Interviewer: The target is a bacterial PilZ domain-containing protein: MQRRIFQRIQVDFKVRYFCGDNAYNGTVTDLSENGMFIDTTIDFPFDSNFKLVLPLNDEVINVSAIIKRVVKSKGIYNGIGVELVNLPENYLQFVNKLRLT

The starting antibody Fv, numbered sequentially along each chain: VH: EVQLLESGGGLVQPGGSLRLSCAASGFSDDFDEMSWVRQAPGKGLEWVSAIFVFDDLAYYADSVKGRFTISRDNSKNTLYLQMNSLRAEDTAVYYCAKDTFGRTPFPFWGQGTLVTVSS VL: DIQMTQSPSSLSASVGDRVTITCRASQSIRNFLNWYQQKPGKAPKLLIYAASKLESGVPSRFSGSGSGTDFTLTISSLQPEDFATYYCQQDLIVPYTFGQGTKVEIK

Structure prediction before any mutation:
């Protein structure tokens, strides 16, 4: 068995996400079919569950995700890598459109 | 054309209740994120509450938690703020504000409705 | 909660002056900082979002700069219609707190 590594697409989208009792805004800086990187300074526990809202084109895409990576530089959090769960068809269609450009 | 129109303000005694409405028109989508922002006379802006498209999750400023409830009726394109146990410090003009597809903060504001809490 | 502190609370300036208003966040908010203009009796109007991006229809004499905790709104050549109160706001995390405001008066 091999785990396919999807090539990341550079993007610059606002995202809203929900974790615990808080709502956040962030920026997605790259994404693929199964993952995203979100620019944030907030320290989240590893394996935290997120709900994300992606207002892409004329759609709102609701996606669940789990933190798989935290990126730090000089002790400052620079972002989080998340793995997407139960990938909705509209998200996959959006990613496919990005790859065709 | 996008328009927001608040209503339901008025004079109420301390401990009383009011329900504010914000009628939204000119929107063709059903995934808006809406907030209430207030401004006491002669004072600055204070964010009060927001409701988000995802499961209608609702969030509140500490000053109003447990007393105010934000809700939405998508069939009427209307946002509500139920205000209970009103206090003098809740006296303010209340604005509703709307995000654009969750991308820019509050490019759309209503005209505001005045709530006065006085004996 | 993230506190937003503006300086100065008020200022007076002449038409044509360069005006600078500052805003400080109590913790890093990256570029999740917005600026609004409010005239008496009117709702606020969005000027700047993401610290430095100009909202559509806003004159180019307005600009925003900063990141992290320290932010600046600049009006490069003050016009009579710029008489207003200006607010910063963080939108990193709820509650989306506002600064206390800066009143700009034209001499």
């Amino acid at each position: 068995m091999q785990r396919r590594i999807f090539q990341r697409i550079q993007v610059d989208f606002k995202v809203r996400y929900f974790c615990g009792d808080n709502a956040y805004n962030g920026t997605v800086t790259d994404l693929s079919e199964n993952g995203m990187f979100i620019d944030t300074t907030i320290d989240f526990p590893f394996d935290s569950n997120f709900k994300l809202v992606l207002p892409l084109n004329d759609e709102v895409i609701n996606v669940s995700a789990i933190i798989k990576r935290v990126v730090k530089s000089k002790g400052i959090y620079n972002g989080i890598g998340v793995e997407l769960v139960n990938l909705p068809e509209n998200y996959l269609q959006f990613v496919n459109k990005l790859r065709l450009t | 054309e996008v328009q927001l129109l608040e209503s339901g303000g008025g004079l109420v005694q301390p401990g009383g209740s009011l329900r504010l409405s914000c009628a939204a028109s000119g929107f063709s989508d059903d995934f808006d994120e809406m907030s209430w922002v207030r401004q006491a006379p002669g004072k600055g802006l204070e964010w009060v509450s927001a409701i988000f498209v995802f499961d209608d999750l609702a969030y509140y400023a500490d000053s109003v938690k447990g007393r105010f409830t934000i809700s939405r009726d998508n069939s009427k394109n209307t946002l509500y703020l139920q205000m209970n146990s009103l206090r003098a410090e809740d006296t303010a003009v209340y604005y509703c504000a709307k995000d654009t597809f969750g991308r820019t903060p509050f490019p759309f504001w209503g005209q505001g409705t005045l709530v006065t809490v006085s004996s | 909660d993230i506190q937003m502190t503006q300086s100065p609370s008020s200022l007076s300036a002449s038409v044509g002056d360069r005006v600078t208003i500052t805003c400080r966040a109590s913790q890093s908010i990256r570029n999740f900082l917005n600026w609004y203009q409010q005239k008496p009796g009117k709702a606020p109007k969005l000027l700047i979002y993401a610290a430095s991006k100009l909202e559509s229809g806003v004159p180019s004499r307005f600009s925003g700069s900063g990141s992290g905790t320290d932010f600046t709104l600049t009006i490069s050549s003050l016009q009579p219609e710029d008489f207003a109160t200006y607010y910063c706001q963080q939108d990193l995390i709820v509650p989306y707190t506002f600064g206390q405001g800066t009143k700009v008066e034209i001499k």

Designer: All structures and binding effects here are computed, not measured, and could be mistaken.

Interviewer: The first step combines heavy F54W and D99N. Phe54 in CDR-H2 rests against target Val53 and Asn62, and Asp99 in CDR-H3 forms a salt bridge with target Arg16. Is this variant predicted to be the better binder?

Designer: No, predicted worse, so we stay with the start. Trp54 keeps the old contacts and adds target Lys51, but neutral Asn99 only grazes Arg16. The lost charge pair is the likelier cause, though the tryptophan could share the blame.

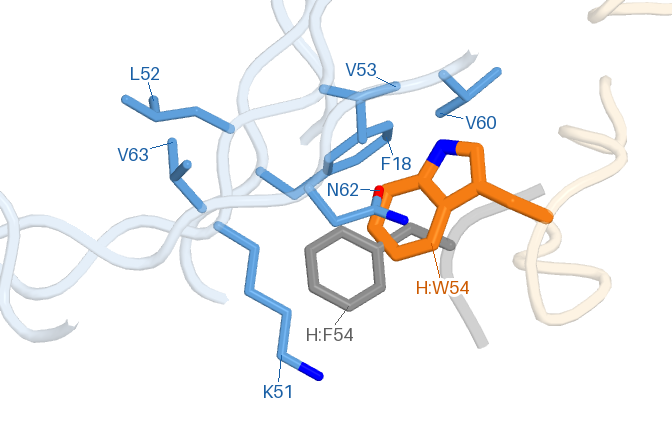
Heavy F54W near target Lys51, Val53 and Asn62, with the old side chain gray, the new one orange and target residues blue. Throughout, dashed lines are the polar contacts of just the one model drawn; a bond that most other predictions lack is treated as absent in the text.

Interviewer: Next come heavy D99E and G102T in CDR-H3. Asp99 has its bridge to Arg16, while Gly102 just brushes target Lys14 and Pro55. Would dropping this pair from the panel mean missing a better binder?

Designer: Yes, keep it; it is predicted to bind better and becomes the working design. Glu99 retains the salt bridge, Thr102 makes no lasting contact, and heavy Arg103 now lies against Lys14. The longer acid may reach Arg16 more comfortably, or threonine may restrain a loop that glycine leaves flexible. Their contributions can't be separated.

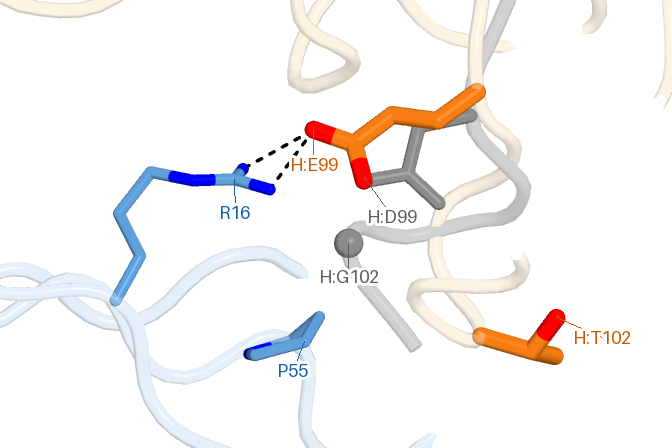
Heavy D99E and G102T with target Arg16 and Pro55.

Interviewer: Heavy Tyr59 in CDR-H2 lies across target Phe18, Asp21, Asn22 and Ala23. I'm deciding whether to order Y59W. Should it bind better or worse than the working design?

Designer: Worse; predicted binding drops, so Tyr59 stays. Tryptophan has no stable hold on that patch, and heavy Arg103 leaves Lys14. Contacts appear elsewhere, including heavy Phe101 with target Arg16, without making up the loss. The double ring is probably too bulky for the space tyrosine fills.

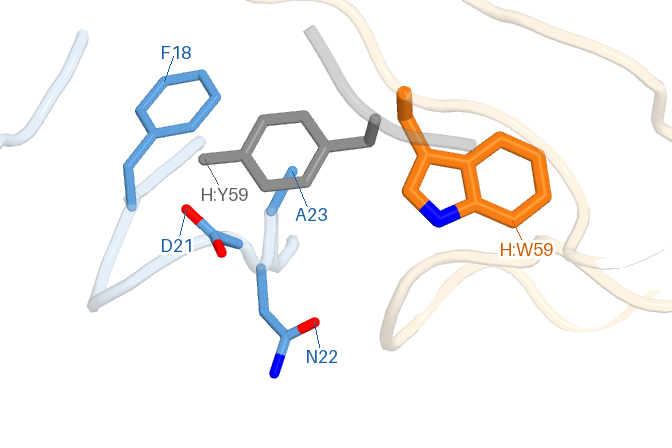
Heavy Y59W with target Phe18, Asp21, Asn22 and Ala23.

Interviewer: Heavy Asp55, also in CDR-H2, makes a salt bridge with target Lys51. Is D55W bad news for binding?

Designer: No, the prediction is good news, and Trp55 joins the working design. It packs against target Phe18, Lys51, Asn62 and Val63 and hydrogen-bonds to the backbone of Leu52. Heavy Asp32 also gains a bridge to Arg16, while heavy Phe54 shifts from Asn62 to Val60, which heavy Phe31 releases. A broad ring covering these strands, with an NH to offer the backbone, seems worth more than the old charge pair.

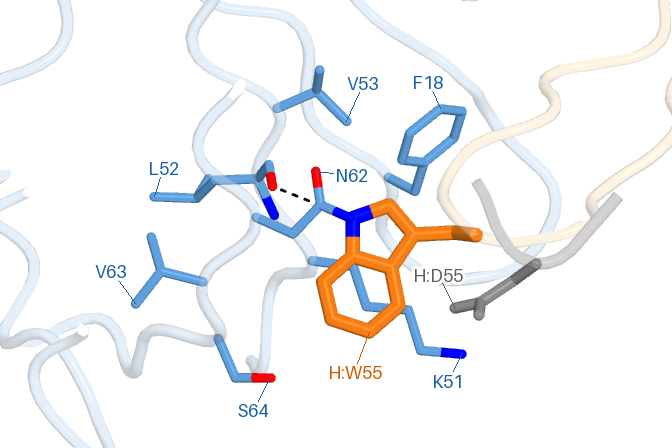
Heavy D55W with target Phe18, Lys51, Leu52, Asn62 and Val63.

Interviewer: In CDR-L3 we have light L92I and V94T. Leu92 pairs backbone to backbone with target Asn25. Val94 does the same with target Ala23 and also packs against it. Does the model make this variant the better binder?

Designer: Yes, predicted better, and both substitutions carry forward. The backbone pairing survives, and Thr94 adds hydrogen bonds to Asn22 and the Ala23 backbone. Light Ser28 also engages target Thr41. Threonine is about the size of valine but carries a hydroxyl, which plausibly suits this polar strand edge, though this step alone can't assign the credit.

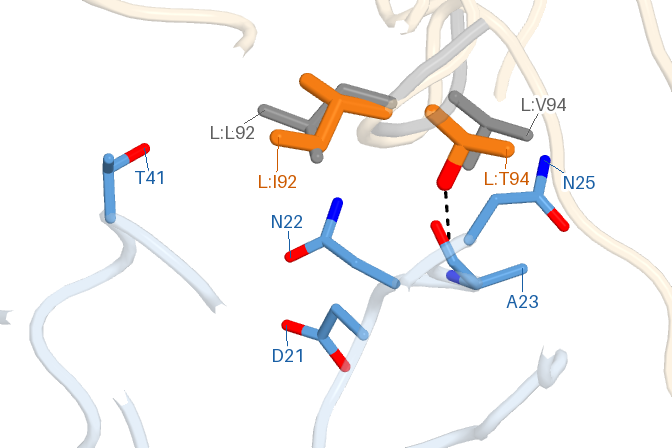
Light V94T and L92I with target Asn22, Ala23, Asn25 and Thr41.

Interviewer: Now heavy Y59A with light T94Y. Tyr59 covers target Phe18 and Asp21 through Ala23, and Thr94 bonds to Asn22 and Ala23. If I leave this pair out, do I miss a better binder?

Designer: No, drop it; predicted binding declines sharply, and the working design stands. No reliable bound arrangement emerges, so I can't describe new contacts. Alanine removes a ring from the very patch where tyrosine replaces a small hydrogen-bonding residue. Lost packing, crowding or both could be responsible.

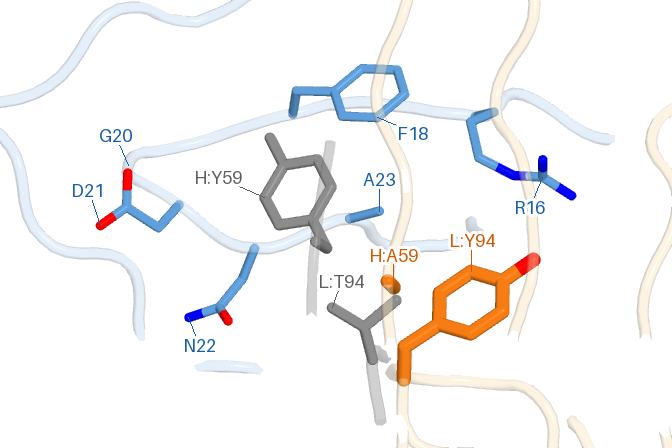
Light T94Y and heavy Y59A with target Phe18, Asp21, Asn22 and Ala23.

Interviewer: Heavy Leu57 in CDR-H2 leans on target Phe18, and heavy Glu99 pairs with target Arg16. If I order L57R with E99Q, should I expect better or worse binding?

Designer: Far worse, by the prediction, so neither is kept. Arg57 scarcely reaches Phe18 and Gly20, and Gln99 offers Arg16 a hydrogen bond without a countercharge. Heavy Asp32 loses its bridge too, and heavy Trp55 its bond to target Leu52. Both variants that neutralize position 99 fare worse, which suggests the charge matters, but each includes another substitution. Here, putting a charge in place of leucine's greasy contact may also hurt.

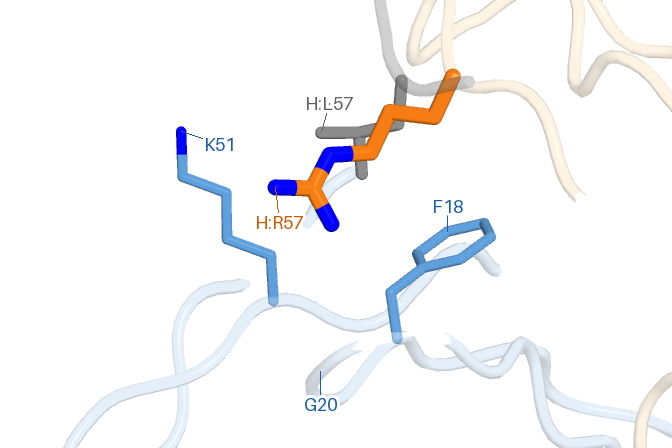
Heavy L57R with target Phe18, Gly20 and Lys51.

Interviewer: Heavy Phe101 in CDR-H3 touches target Pro55 and Val60, and light Ile93 in CDR-L3 touches target Asn22 and Tyr24. Are F101Y and I93T bad news together?

Designer: Neither good nor bad in the prediction, so the working design is unchanged. Tyr101 keeps Val60, leaves Pro55 and hydrogen-bonds to the target backbone from Asn57 to Glu59. Thr93 keeps Tyr24 and bonds to the Ala23 backbone. The new bonds may merely offset lost packing and the cost of shedding water.

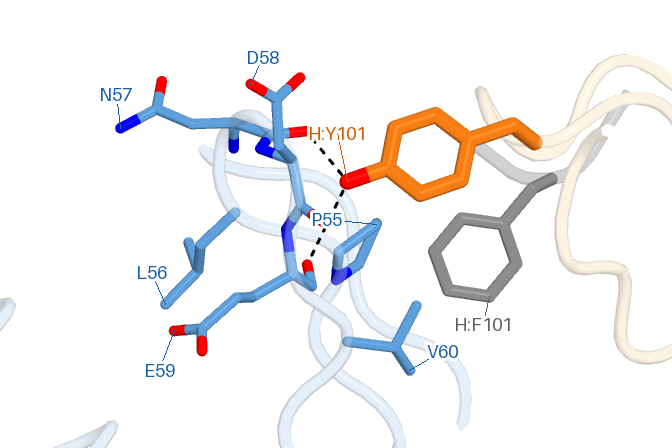
Heavy F101Y with target Pro55, Asn57, Asp58, Glu59 and Val60.

Interviewer: Light Arg30 in CDR-L1 forms a salt bridge with target Asp39 and lies against Thr41. Is R30N predicted to bind better?

Designer: No, predicted comparable, and Arg30 remains. Asn30 only skims that region, while heavy Phe54 gains a hydrogen bond to target Asn62 and heavy Phe101 reaches Val53. Either those compensate, or the bridge contributes little, as is common for charge pairs exposed to water.

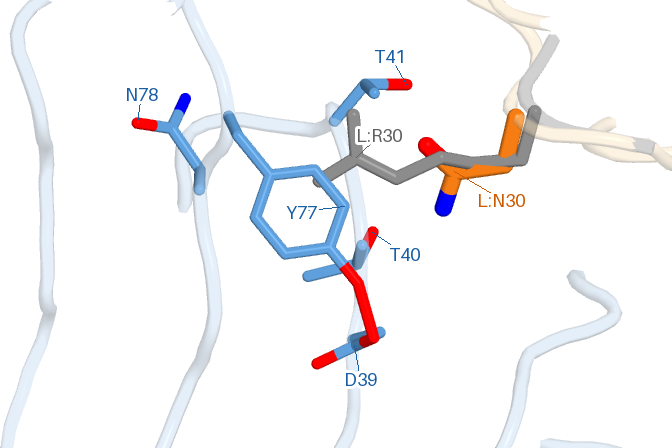
Light R30N with target Asp39, Thr40, Thr41 and Tyr77.

Interviewer: Then there's heavy L57V with Y59F. Both old residues touch target Phe18, and Tyr59 extends over Asp21 to Ala23. Would skipping this pair cost me a better binder?

Designer: No, it is expected to bind about the same, and isn't adopted. Val57 and Phe59 preserve all those contacts. Position 59 therefore appears to need a ring of this size more than the hydroxyl, and a smaller hydrophobic residue seems adequate at 57.

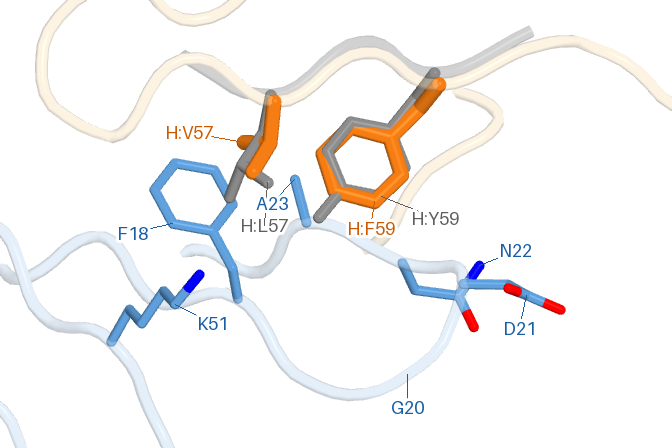
Heavy Y59F and L57V with target Phe18, Asp21, Asn22 and Ala23.

Interviewer: Heavy Asp32 in CDR-H1 has a salt bridge to target Arg16. Would D32Q bind better or worse than the working design?

Designer: Neither; the prediction is about the same, so Asp32 stays. Gln32 makes no persistent contact, and heavy Phe54 slides from target Val53 and Val60 to Asn62. Heavy Glu33 and Glu99 still pair with Arg16, which may make this acid dispensable.

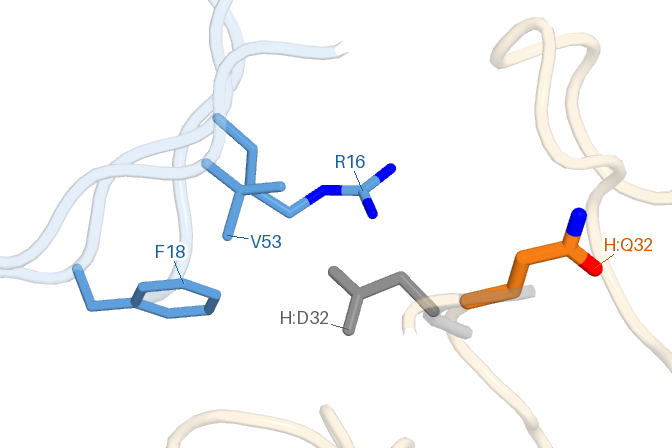
Heavy D32Q with target Arg16, Phe18 and Val53.

Interviewer: Consider heavy F101D with light S28T. Phe101 sits on target Pro55 and Val60, while Ser28 in CDR-L1 packs against target Thr41 and hydrogen-bonds to it through its own backbone. Is this bad news for binding?

Designer: Neither good nor bad, as modelled, and we keep the working design. Asp101 disengages, and Thr28 keeps the packing without the bond. Heavy Thr102 and Arg103 pick up hydrogen bonds to target Lys14 and Asn57, respectively, so CDR-H3 may adjust enough to cover the missing ring.

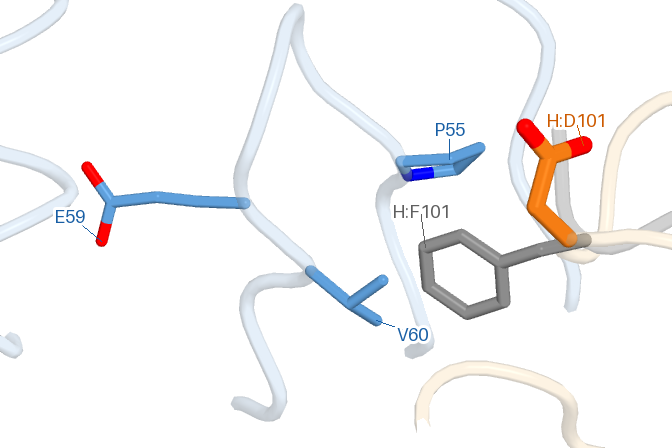
Heavy F101D with target Pro55, Glu59 and Val60.

Interviewer: Light Ile93 rests on target Asn22 and Tyr24. Is I93V, by itself, predicted to be the better binder?

Designer: No, predicted comparable, so Ile93 remains. Valine touches the same residues, suggesting that isoleucine's extra carbon does little here.

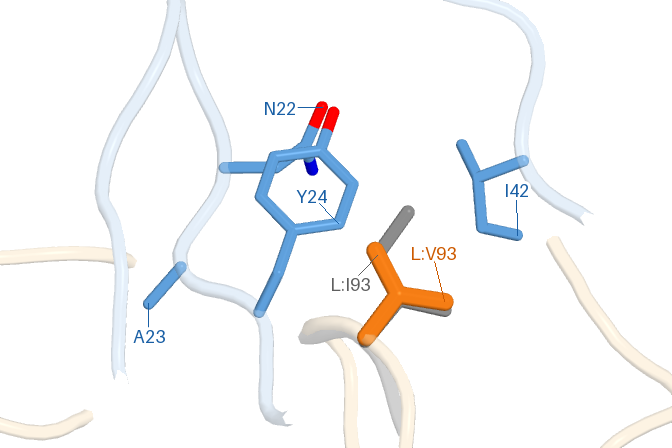
Light I93V with target Asn22, Ala23, Tyr24 and Ile42.

Interviewer: Next are heavy F101R and light Y96S. Phe101 contacts target Pro55 and Val60, and Tyr96 in CDR-L3 lightly brushes target Ala23 and Asn25. Would I miss a better binder by dropping them?

Designer: No, predicted binding is about the same, and neither carries forward. Arg101 keeps Pro55 and hydrogen-bonds to the backbone of target Leu56 and Asn57, while heavy Thr104 bonds to Lys14. Ser96 has no firm contact. With aromatic, acidic and basic residues all tolerated, albeit alongside other substitutions, position 101 looks permissive.

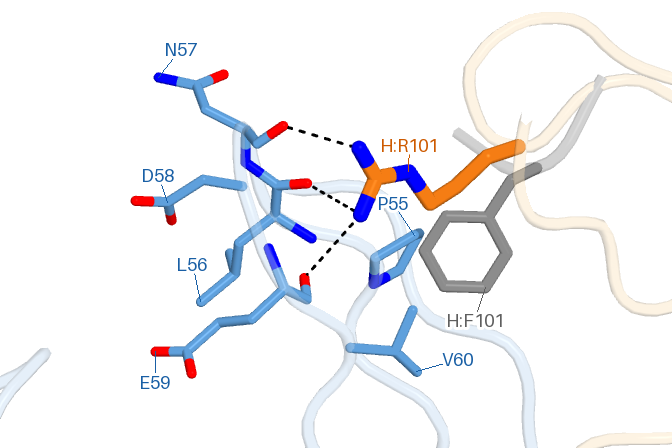
Heavy F101R with target Pro55, Leu56, Asn57 and Val60.

Interviewer: Light Ile92 pairs its backbone with that of target Asn25. Does I92L, restoring the original residue, bind better or worse?

Designer: Neither, according to the prediction, so Ile92 stays. Leucine makes the same backbone bond, though light Ser28 stops packing against target Thr41. That points to V94T as the main source of the earlier gain from the pair.

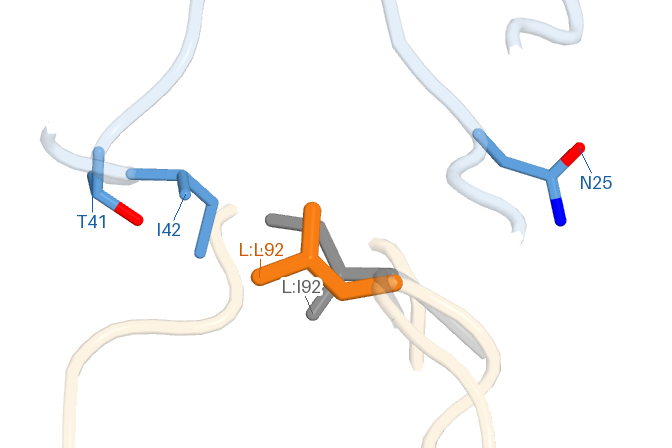
Light I92L with target Asn25, Thr41 and Ile42.

Interviewer: Which design comes out best overall?

Designer: The one carrying heavy D55W, D99E and G102T with light L92I and V94T. It is predicted to bind far better than the start, with a confidently modelled interface: VH: EVQLLESGGGLVQPGGSLRLSCAASGFSDDFDEMSWVRQAPGKGLEWVSAIFVFWDLAYYADSVKGRFTISRDNSKNTLYLQMNSLRAEDTAVYYCAKETFTRTPFPFWGQGTLVTVSS VL: DIQMTQSPSSLSASVGDRVTITCRASQSIRNFLNWYQQKPGKAPKLLIYAASKLESGVPSRFSGSGSGTDFTLTISSLQPEDFATYYCQQDIITPYTFGQGTKVEIK

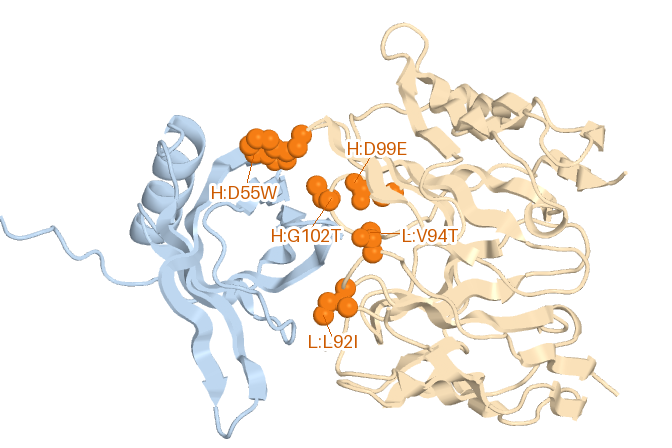
The final complex, with the target pale blue, the binder pale orange and side chains that differ from the start as orange spheres.

Interviewer: So what does this target want from a binder?

Designer: The predictions favor acids around target Arg16, particularly glutamate at heavy 99, accompanied by heavy Glu33. Around target Phe18 they favor hydrophobic cover: tryptophan at heavy 55, leucine or valine at 57, and tyrosine or phenylalanine at 59, alongside the untested heavy Phe52. They also favor CDR-L3 pairing its backbone with target Ala23 and Asn25, with a small hydroxyl-bearing threonine at light 94.

Heavy 32 and 101 and light 30, 92 and 93 appear more forgiving. The clearest thing to avoid is tryptophan at heavy 59. Neutralizing heavy 99, placing arginine at heavy 57, shrinking heavy 59 to alanine and putting a large ring at light 94 also look risky, although each appears only in combination with another substitution.